# Designing a nanobody against a DUF1330 domain-containing protein

Target, a DUF1330 domain-containing protein from Gammaproteobacteria: MPYFIYRIETDKTLEQLETFPKYRDAIEKARELRAAQTAGETATVKIIFAQNPTEAERLLLTPREAPVEGDD

Starting nanobody, numbered sequentially along the chain: EVQLVESGGGLVQPGGSLRLSCAASGSTSGFLLMAWYRQAPGKGRELVAGININGNTAYADSVKGRFTISRDNAKNTLYLQMNSLRPEDTAVYYCAFKKSAAIDDEGSAYWGQGTLVTVSS

Predicted complex (target, then binder):
């Protein structure tokens, strides 16, 4: 089961970065990428397992909740 | 609101087996990933096994071939079958139900209270 690393922008734009066969390698790489992020970067780095990149992106783009109005 | 209740932990000898259960109650819609994590004393929490909404499973390298994650959708219950247990498997085991499919997104997770597994002679 491959582990994909994605960069996710606040507008939900996805950038596929690297793929690893092993969980530990993916975790170590994600840690490196987060540590290298500069001030002002709002994108997040995330790790997902899936059969292929198409499935991974569908899962990452699945809505959790309706968009927040200015009510909170 | 979702509540997770873990059970099945305990003391077991090396080479033994345990089956952990995580029963979910309340609103269970929208979860994309269900996973077991563990935390040994003095260590960070680590992924043990995950199952996503598409039925794909993934395992930490240290447990692959020994542990099996499964889900009963009708009962909203997550299981972890742990075979060939070793002393290094000693930890508090946590289930997590996540609204994100990312395995490292802790902010999207509901957590159980944890169940202690001790593997010792």
């Amino acid at each position: 089961m491959p582990y994909f690393i994605y960069r996710i922008e606040t507008d939900k734009t996805l950038e596929q970065l690297e793929t690893f066969p092993k969980y530990r390698d993916a975790i170590e790489k994600a840690r490196e990428l987060r540590a290298a992020q500069t001030a002002g970067e709002t994108a997040t780095v995330k790790i997902i397992f899936a059969q292929n990149p198409t499935e991974a992106e569908r899962l990452l783009l699945t809505p959790r909740e309706a968009p927040v109005e200015g009510d909170d | 609101e979702v509540q997770l209740v873990e059970s099945g932990g305990g003391l077991v000898q090396p080479g033994g087996s345990l089956r952990l259960s995580c029963a979910a109650s309340g609103s269970t819609s929208g979860f994309l990933l269900m996973a077991w994590y563990r935390q040994a004393p003095g260590k960070g929490r680590e992924l043990v096994a995950g199952i996503n909404i598409n039925g794909n499973t993934a395992y930490a390298d240290s447990v692959k071939g020994r542990f099996t994650i499964s889900r009963d959708n009708a009962k909203n219950t997550l299981y972890l079958q742990m075979n060939s247990l070793r002393p290094e498997d000693t930890a508090v085991y946590y289930c997590a139900f996540k609204k994100s499919a990312a395995i490292d997104d802790e902010g999207s997770a509901y957590w159980g209270q944890g169940t202690l597994v001790t593997v010792s002679s």

Every structure and outcome here is a computer prediction, with nothing measured at the bench.

## Step 1

Q: The nanobody edits are Y to A at position 59, A to G at 101 and I to F at 103. Y59 hydrogen-bonds through backbone to target Y3, A101 touches target I48 and L59, and I103 lies against target Y3, Y23, I47 and F49. What is the expected affinity change?

A: A large decrease, so the starting design remains the parent sequence. With no reliable pose, we can only suspect that phenylalanine crowds its site or glycine loosens CDR3.

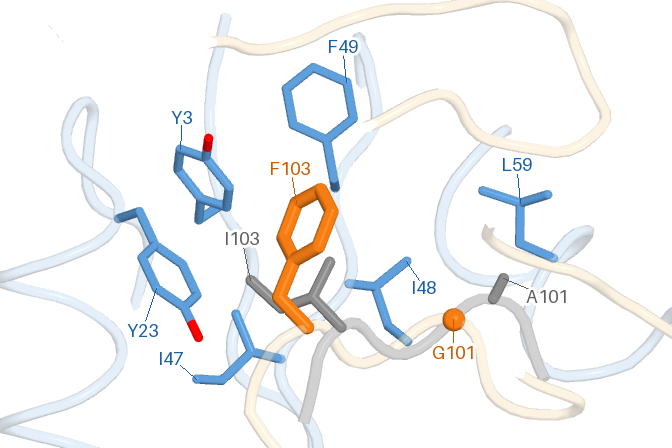
Edits at 101 (A to G) and 103 (I to F) near target Y3, Y23, I48 and F49, with old side chains gray, new ones orange and target residues blue. Throughout, dashed lines are the polar contacts of just the one model drawn; the text follows the consensus of the predictions, so the two can differ.

## Step 2

Q: Take I to L at position 103 and D to N at 104. I103 pairs its backbone with target I47, while D104 salt-bridges to target R34 and hydrogen-bonds to the I47 backbone. How does predicted affinity compare with the parent sequence?

A: It is higher, and both edits carry forward. L103 keeps isoleucine's contacts. N104 gives up the salt bridge but bonds to the backbone of both target V45 and I47, and binder N52 gains a bond to the target F49 backbone. An amide may suit this strand because it can both donate and accept hydrogen bonds, though neither edit is tested alone.

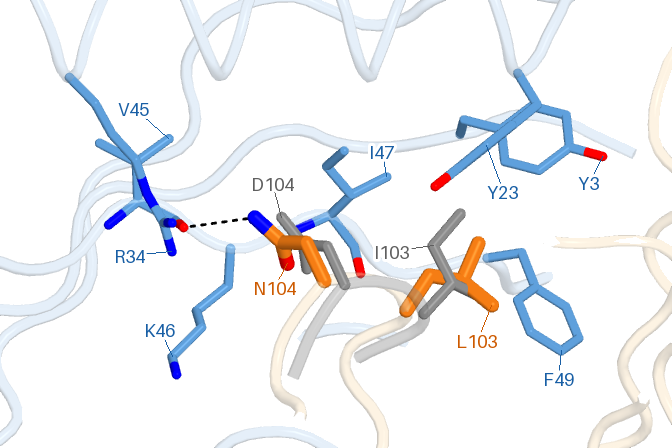
Edits at 103 (I to L) and 104 (D to N), with target Y23, R34, V45 and I47.

## Step 3

Q: Consider N to S at position 56, T to W at 57 and Y to G at 59. N56 packs against target M1 and F49 and hydrogen-bonds to Q51 and E55. T57 grazes target M1 and F49, and Y59 bonds to target Y3. Is predicted binding up, down or flat?

A: About flat, so the parent sequence stays. S56 retains only the bond to target E55, and W57 remains peripheral. G59 still bonds to target Y3, so that contact needs no side chain. Binder N52 trades its bond to target F49 for contacts with E55 and L59, perhaps offsetting the losses.

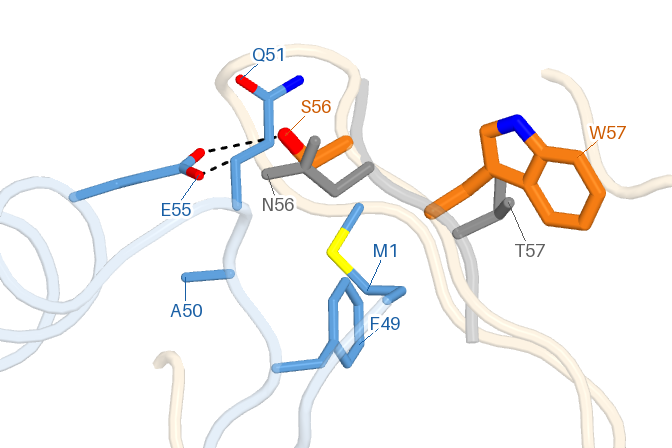
Edits at 56 (N to S) and 57 (T to W), with target M1, F49, Q51 and E55.

## Step 4

Q: Take Y to G at position 59, K to E at 99 and N to Y at 104. Y59 bonds to target Y3, K99 salt-bridges to target E65, and N104 bonds to the backbone of target V45 and I47. Do these edits weaken or strengthen predicted binding?

A: They weaken it and are dropped. G59 keeps its bond, and E99 finds a new partner in target R64. Y104 packs against target I27, A30, R34 and I47 but loses asparagine's hydrogen bonds, a plausible cost.

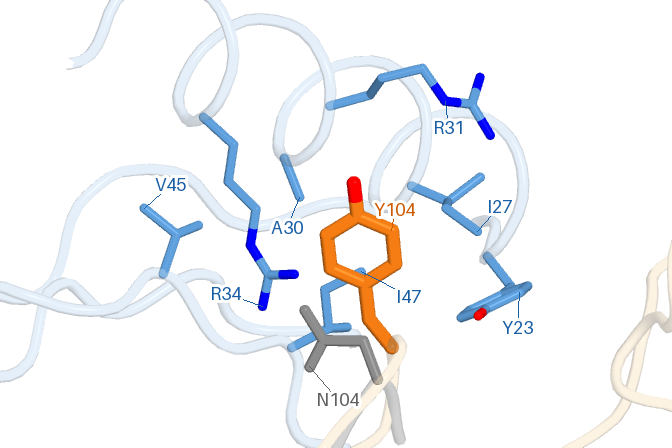
N to Y at position 104, with target I27, A30, R34 and I47.

## Step 5

Q: The edits are S to H at position 29, G to N at 30 and N to F at 52. S29 brushes target E65, G30 has no stable partner, and N52 packs on target F49 and bonds to its backbone. What affinity change is expected?

A: A large decrease, and the parent sequence stands. H29 and N30 make no lasting contact. F52 touches target F49 without the hydrogen bond, and the pose moves, costing binder L33, N54 and N56 some packing. The ring may be too bulky here.

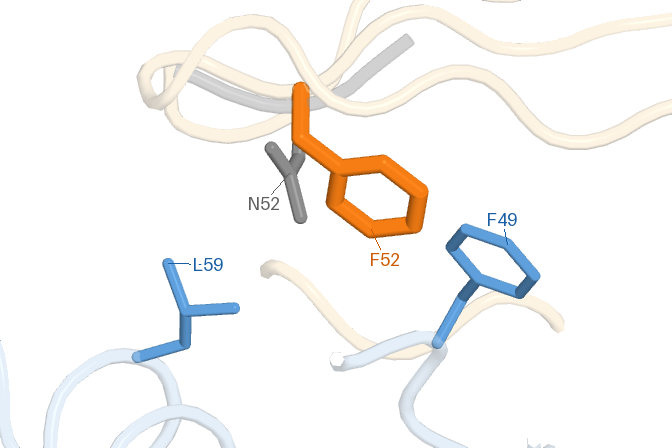
N to F at position 52, with target F49 and L59.

## Step 6

Q: Consider N to F at position 104 and S to D at 108. N104 bonds to the target strand at V45 and I47, while S108 just reaches target R64. How does predicted affinity compare with the parent sequence?

A: It falls short, so neither edit stays. D108 remains marginal, and F104 packs against target I27, A30, R31, R34 and I47. As in step 4, the strand hydrogen bonds vanish and binder A101 leaves target I48. The repetition suggests that aromatic packing cannot replace those bonds.

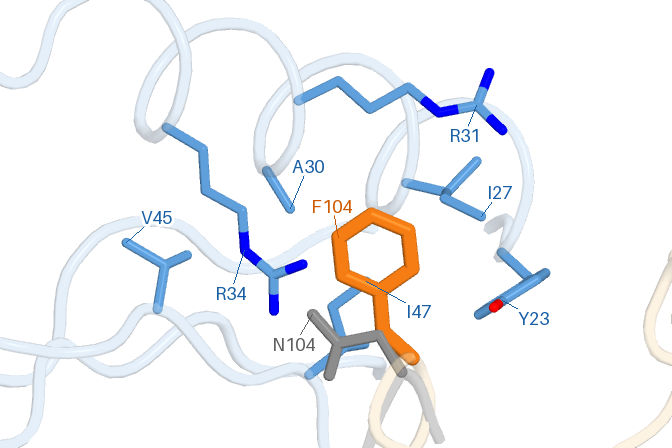
N to F at position 104, with target I27, A30, R31 and R34.

## Step 7

Q: Take I to L at position 51, K to R at 99 and A to P at 101. I51 skims target F49, K99 salt-bridges to target E65, and A101 rests on target I48 and L59. Up, down or flat for predicted binding?

A: Up, and all three join the parent sequence. L51 stays peripheral, while R99 loses the salt bridge and only brushes target R64. P101 extends the packing to target L60. Proline is the likeliest contributor, since its ring could cover this hydrophobic patch while stiffening CDR3.

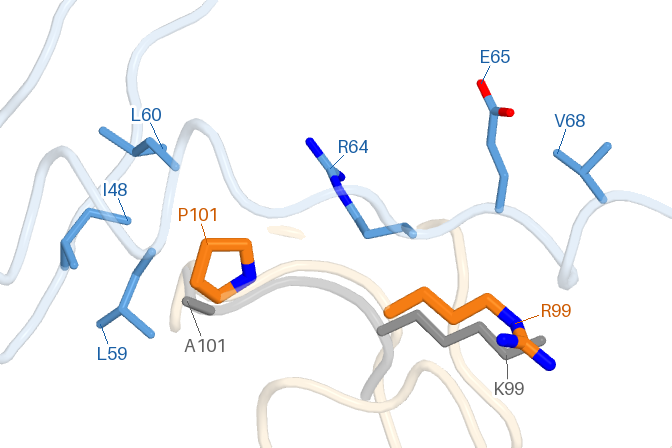
Edits at 99 (K to R) and 101 (A to P), with target I48, L59, L60 and E65.

## Step 8

Q: The edits are L to A at position 33, I to D at 53 and A to G at 58. L33 packs against target F49, I53 grazes target L59, and A58 touches target Y3 and F49. Does predicted binding weaken or strengthen?

A: It weakens sharply, and the edits are discarded. No dependable pose emerges. Each edit removes nonpolar surface, which may leave the target's hydrophobic face poorly covered.

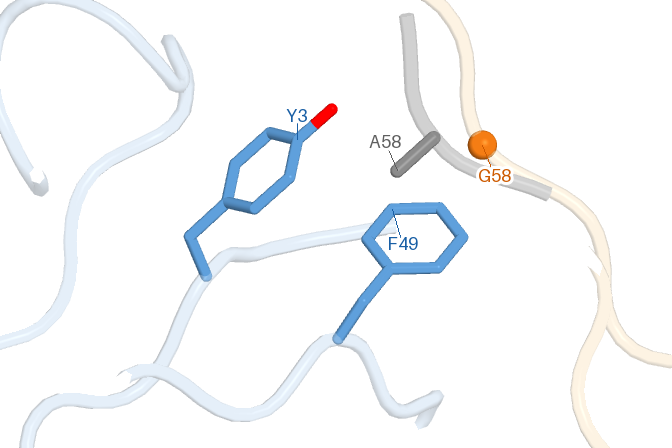
A to G at position 58, with target Y3 and F49.

## Step 9

Q: Consider L to Y at position 33, N to K at 104 and D to N at 105. L33 touches target F49, N104 bonds to target V45 and I47, and D105 salt-bridges to target K46. What is the expected affinity change?

A: A large decrease, leaving the parent sequence unchanged. The pose is uncertain, but removing an acid and adding a base near target K46 and R34 could be unfavorable. Y33 may also crowd the interface.

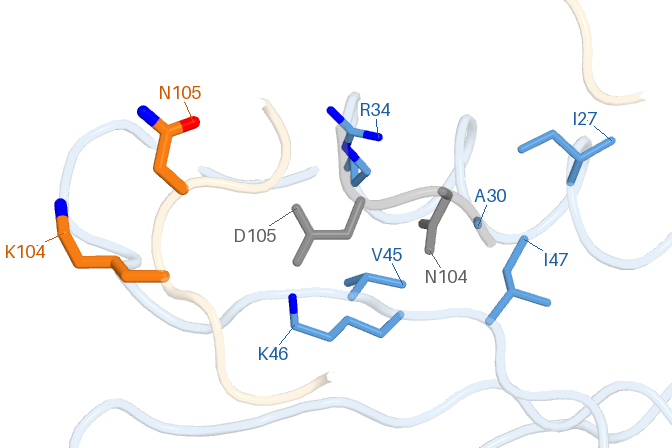
Edits at 104 (N to K) and 105 (D to N), overlaid on the parent sequence's pose near target R34, V45, K46 and I47.

## Step 10

Q: Take G to F at position 50, N to R at 56 and T to I at 57. G50 and T57 lightly touch target F49, while N56 packs on target M1 and F49 and hydrogen-bonds to E55. How does the variant compare in predicted affinity?

A: It outperforms the parent sequence and replaces it. F50 packs against target Y3 and F49. R56 lies along target F49, hydrogen-bonds to Q51 and salt-bridges to E55, while I57 stays marginal. Binder D61 also gains a salt bridge to target K22. The new ring and charge pairs probably outweigh the packing lost at binder L33, N52 and A58, though their shares cannot be separated.

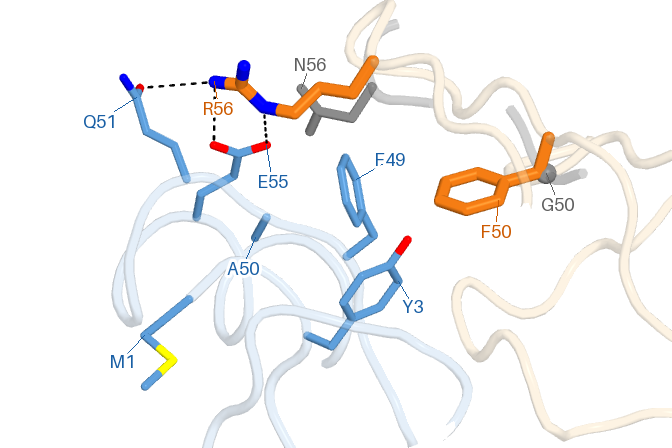
Edits at 50 (G to F) and 56 (N to R), with target Y3, F49, Q51 and E55.

## Step 11

Q: The edits are R to V at position 56, L to V at 103 and D to K at 105. R56 pairs with target E55, L103 packs on target Y3, Y23 and I47, and D105 pairs with target K46. Is predicted binding up, down or flat?

A: Far down, so none is kept. No trustworthy pose is available, but V56 cannot form a salt bridge, V103 has less reach, and K105 could repel target K46.

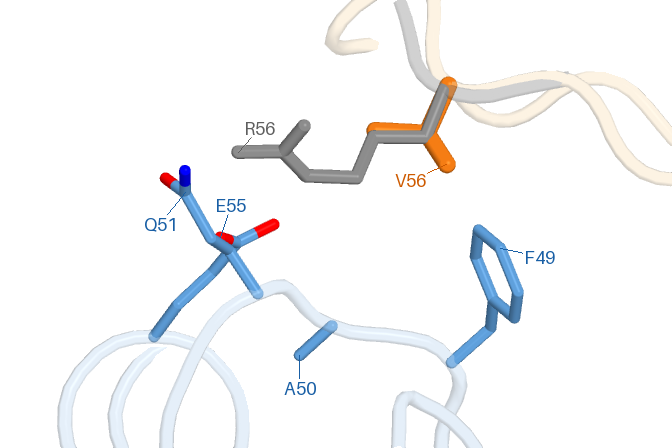
R to V at position 56, overlaid on the parent sequence's pose near target F49, Q51 and E55.

## Step 12

Q: Consider R to H at position 56, R to K at 99 and P to Y at 101. R56 engages target F49, Q51 and E55, R99 skims target R64, E65 and P67, and P101 covers target I48, L59 and L60. Do the edits weaken or strengthen predicted binding?

A: They weaken it greatly, and the parent sequence holds. H56 hydrogen-bonds to target E55 but loses the salt bridge and Q51. K99 has no stable contact, and Y101 touches only target L59. The losses at 56 and 101 may both matter.

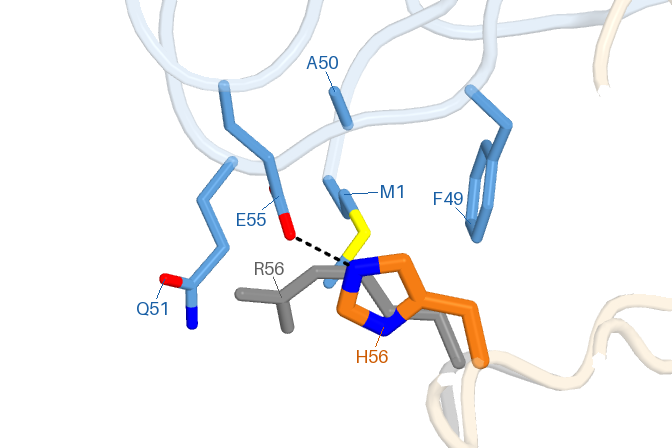
R to H at position 56, with target M1, F49, Q51 and E55.

## Step 13

Q: Take L to V at position 32, R to S at 56 and P to L at 101. L32 has no steady partner, R56 bonds to target Q51 and E55, and P101 sits on target I48, L59 and L60. What affinity change is expected?

A: A large decrease, so these edits are dropped. V32 also lacks a partner, S56 merely packs against target M1 and F49, and L101 reaches only target L59. Serine is tolerated in step 3, but there it replaces asparagine and has no salt bridge to lose. At 101, hydrophobicity alone seems insufficient.

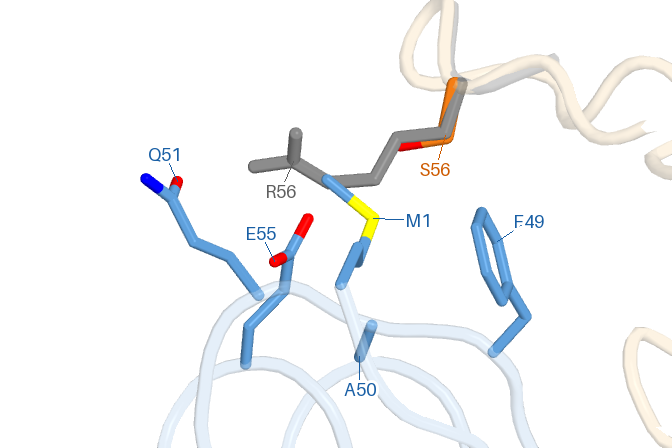
R to S at position 56, with target M1, F49, Q51 and E55.

## Step 14

Q: The edits are S to L at position 100 and P to S at 101. S100 grazes target K46, and P101 packs against target I48, L59 and L60. How does predicted affinity compare with the parent sequence?

A: It falls far short, and neither edit is kept. The pose is unresolved. Polar, flexible serine plausibly suits the hydrophobic patch poorly, although L100 could share the blame.

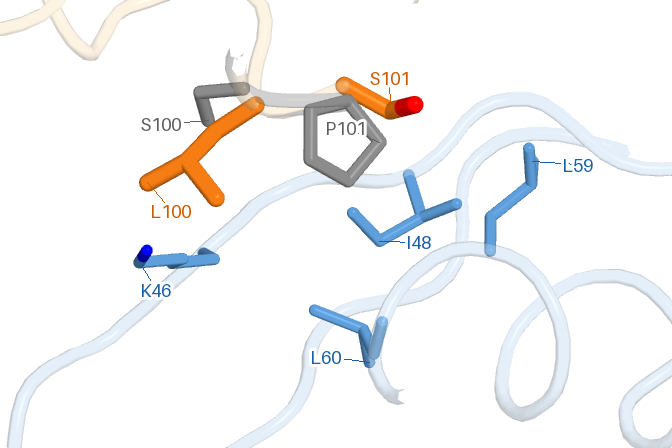
Edits at 100 (S to L) and 101 (P to S), overlaid on the parent sequence's pose near target K46, I48, L59 and L60.

## Step 15

Q: Consider S to G at position 27, P to V at 101 and L to P at 103. S27 makes no lasting contact, P101 covers target I48, L59 and L60, and L103 pairs its backbone with target I47. Up, down or flat for predicted binding?

A: Steeply down, so the parent sequence stays. No pose is credible. Proline lacks a backbone NH, so P103 may disrupt the strand pairing, while V101 gives up the ring's rigidity.

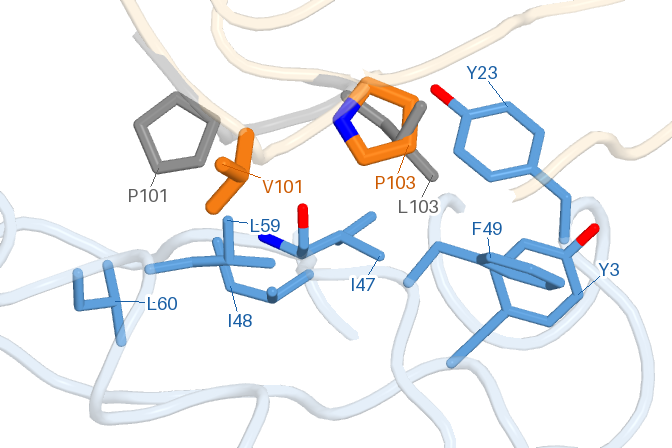
Edits at 101 (P to V) and 103 (L to P), overlaid on the parent sequence's pose near target Y23, I47, I48 and L59.

## Step 16

Q: Take F to I at position 50 and P to Y at 101. F50 packs against target Y3 and F49, and P101 against target I48, L59 and L60. Does predicted binding weaken or strengthen?

A: It weakens greatly, and both edits are dropped. I50 loses target Y3, and Y101 touches target L59 and T62 but misses I48 and L60. The nanobody shifts, and its D61 parts from target K22. Both replacements appear to fit their sites less well.

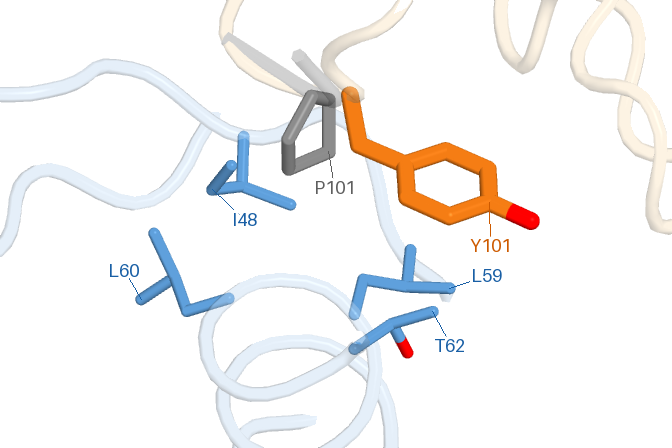
P to Y at position 101, with target I48, L59, L60 and T62.

## What the predictions favor

The best design combines the edits of steps 2, 7 and 10: EVQLVESGGGLVQPGGSLRLSCAASGSTSGFLLMAWYRQAPGKGRELVAFLNINGRIAYADSVKGRFTISRDNAKNTLYLQMNSLRPEDTAVYYCAFKRSPALNDEGSAYWGQGTLVTVSS

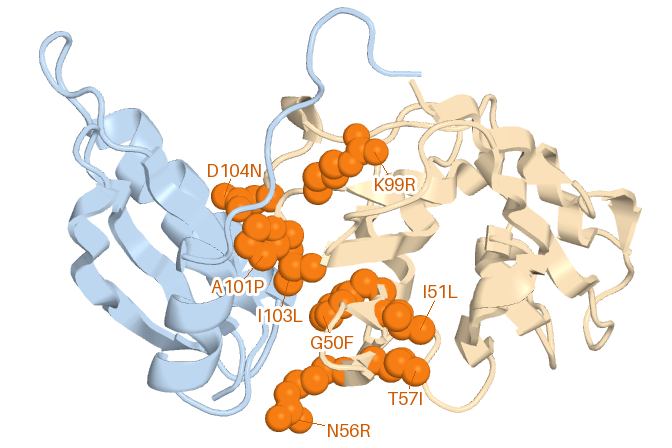
The whole final complex, with the target pale blue, the binder pale orange and side chains that differ from the start as orange spheres.

This design is predicted to bind far better than the start, with moderate confidence in its interface. Because edits always arrive in groups, each positional preference is an inference.

In CDR3, the predictions favor a compact, rigid proline at 101 against target I48, L59 and L60. They favor leucine at 103, packing on target Y3, Y23 and I47 with its backbone free to pair with I47. Position 104 suits an amide that bonds to the backbone of target V45 and I47, and 105 suits an acid facing target K46.

In CDR2, they favor an aromatic ring at 50 against target Y3 and F49, a small polar residue at 52 for the F49 backbone, and arginine at 56 reaching target Q51 and E55. Framework D61 adds a salt bridge to target K22.

The changes to avoid are aromatic rings at 52 or 104, positive charge at 104 or 105, proline at 103, stripping nonpolar surface from around target F49, and replacing R56 or P101.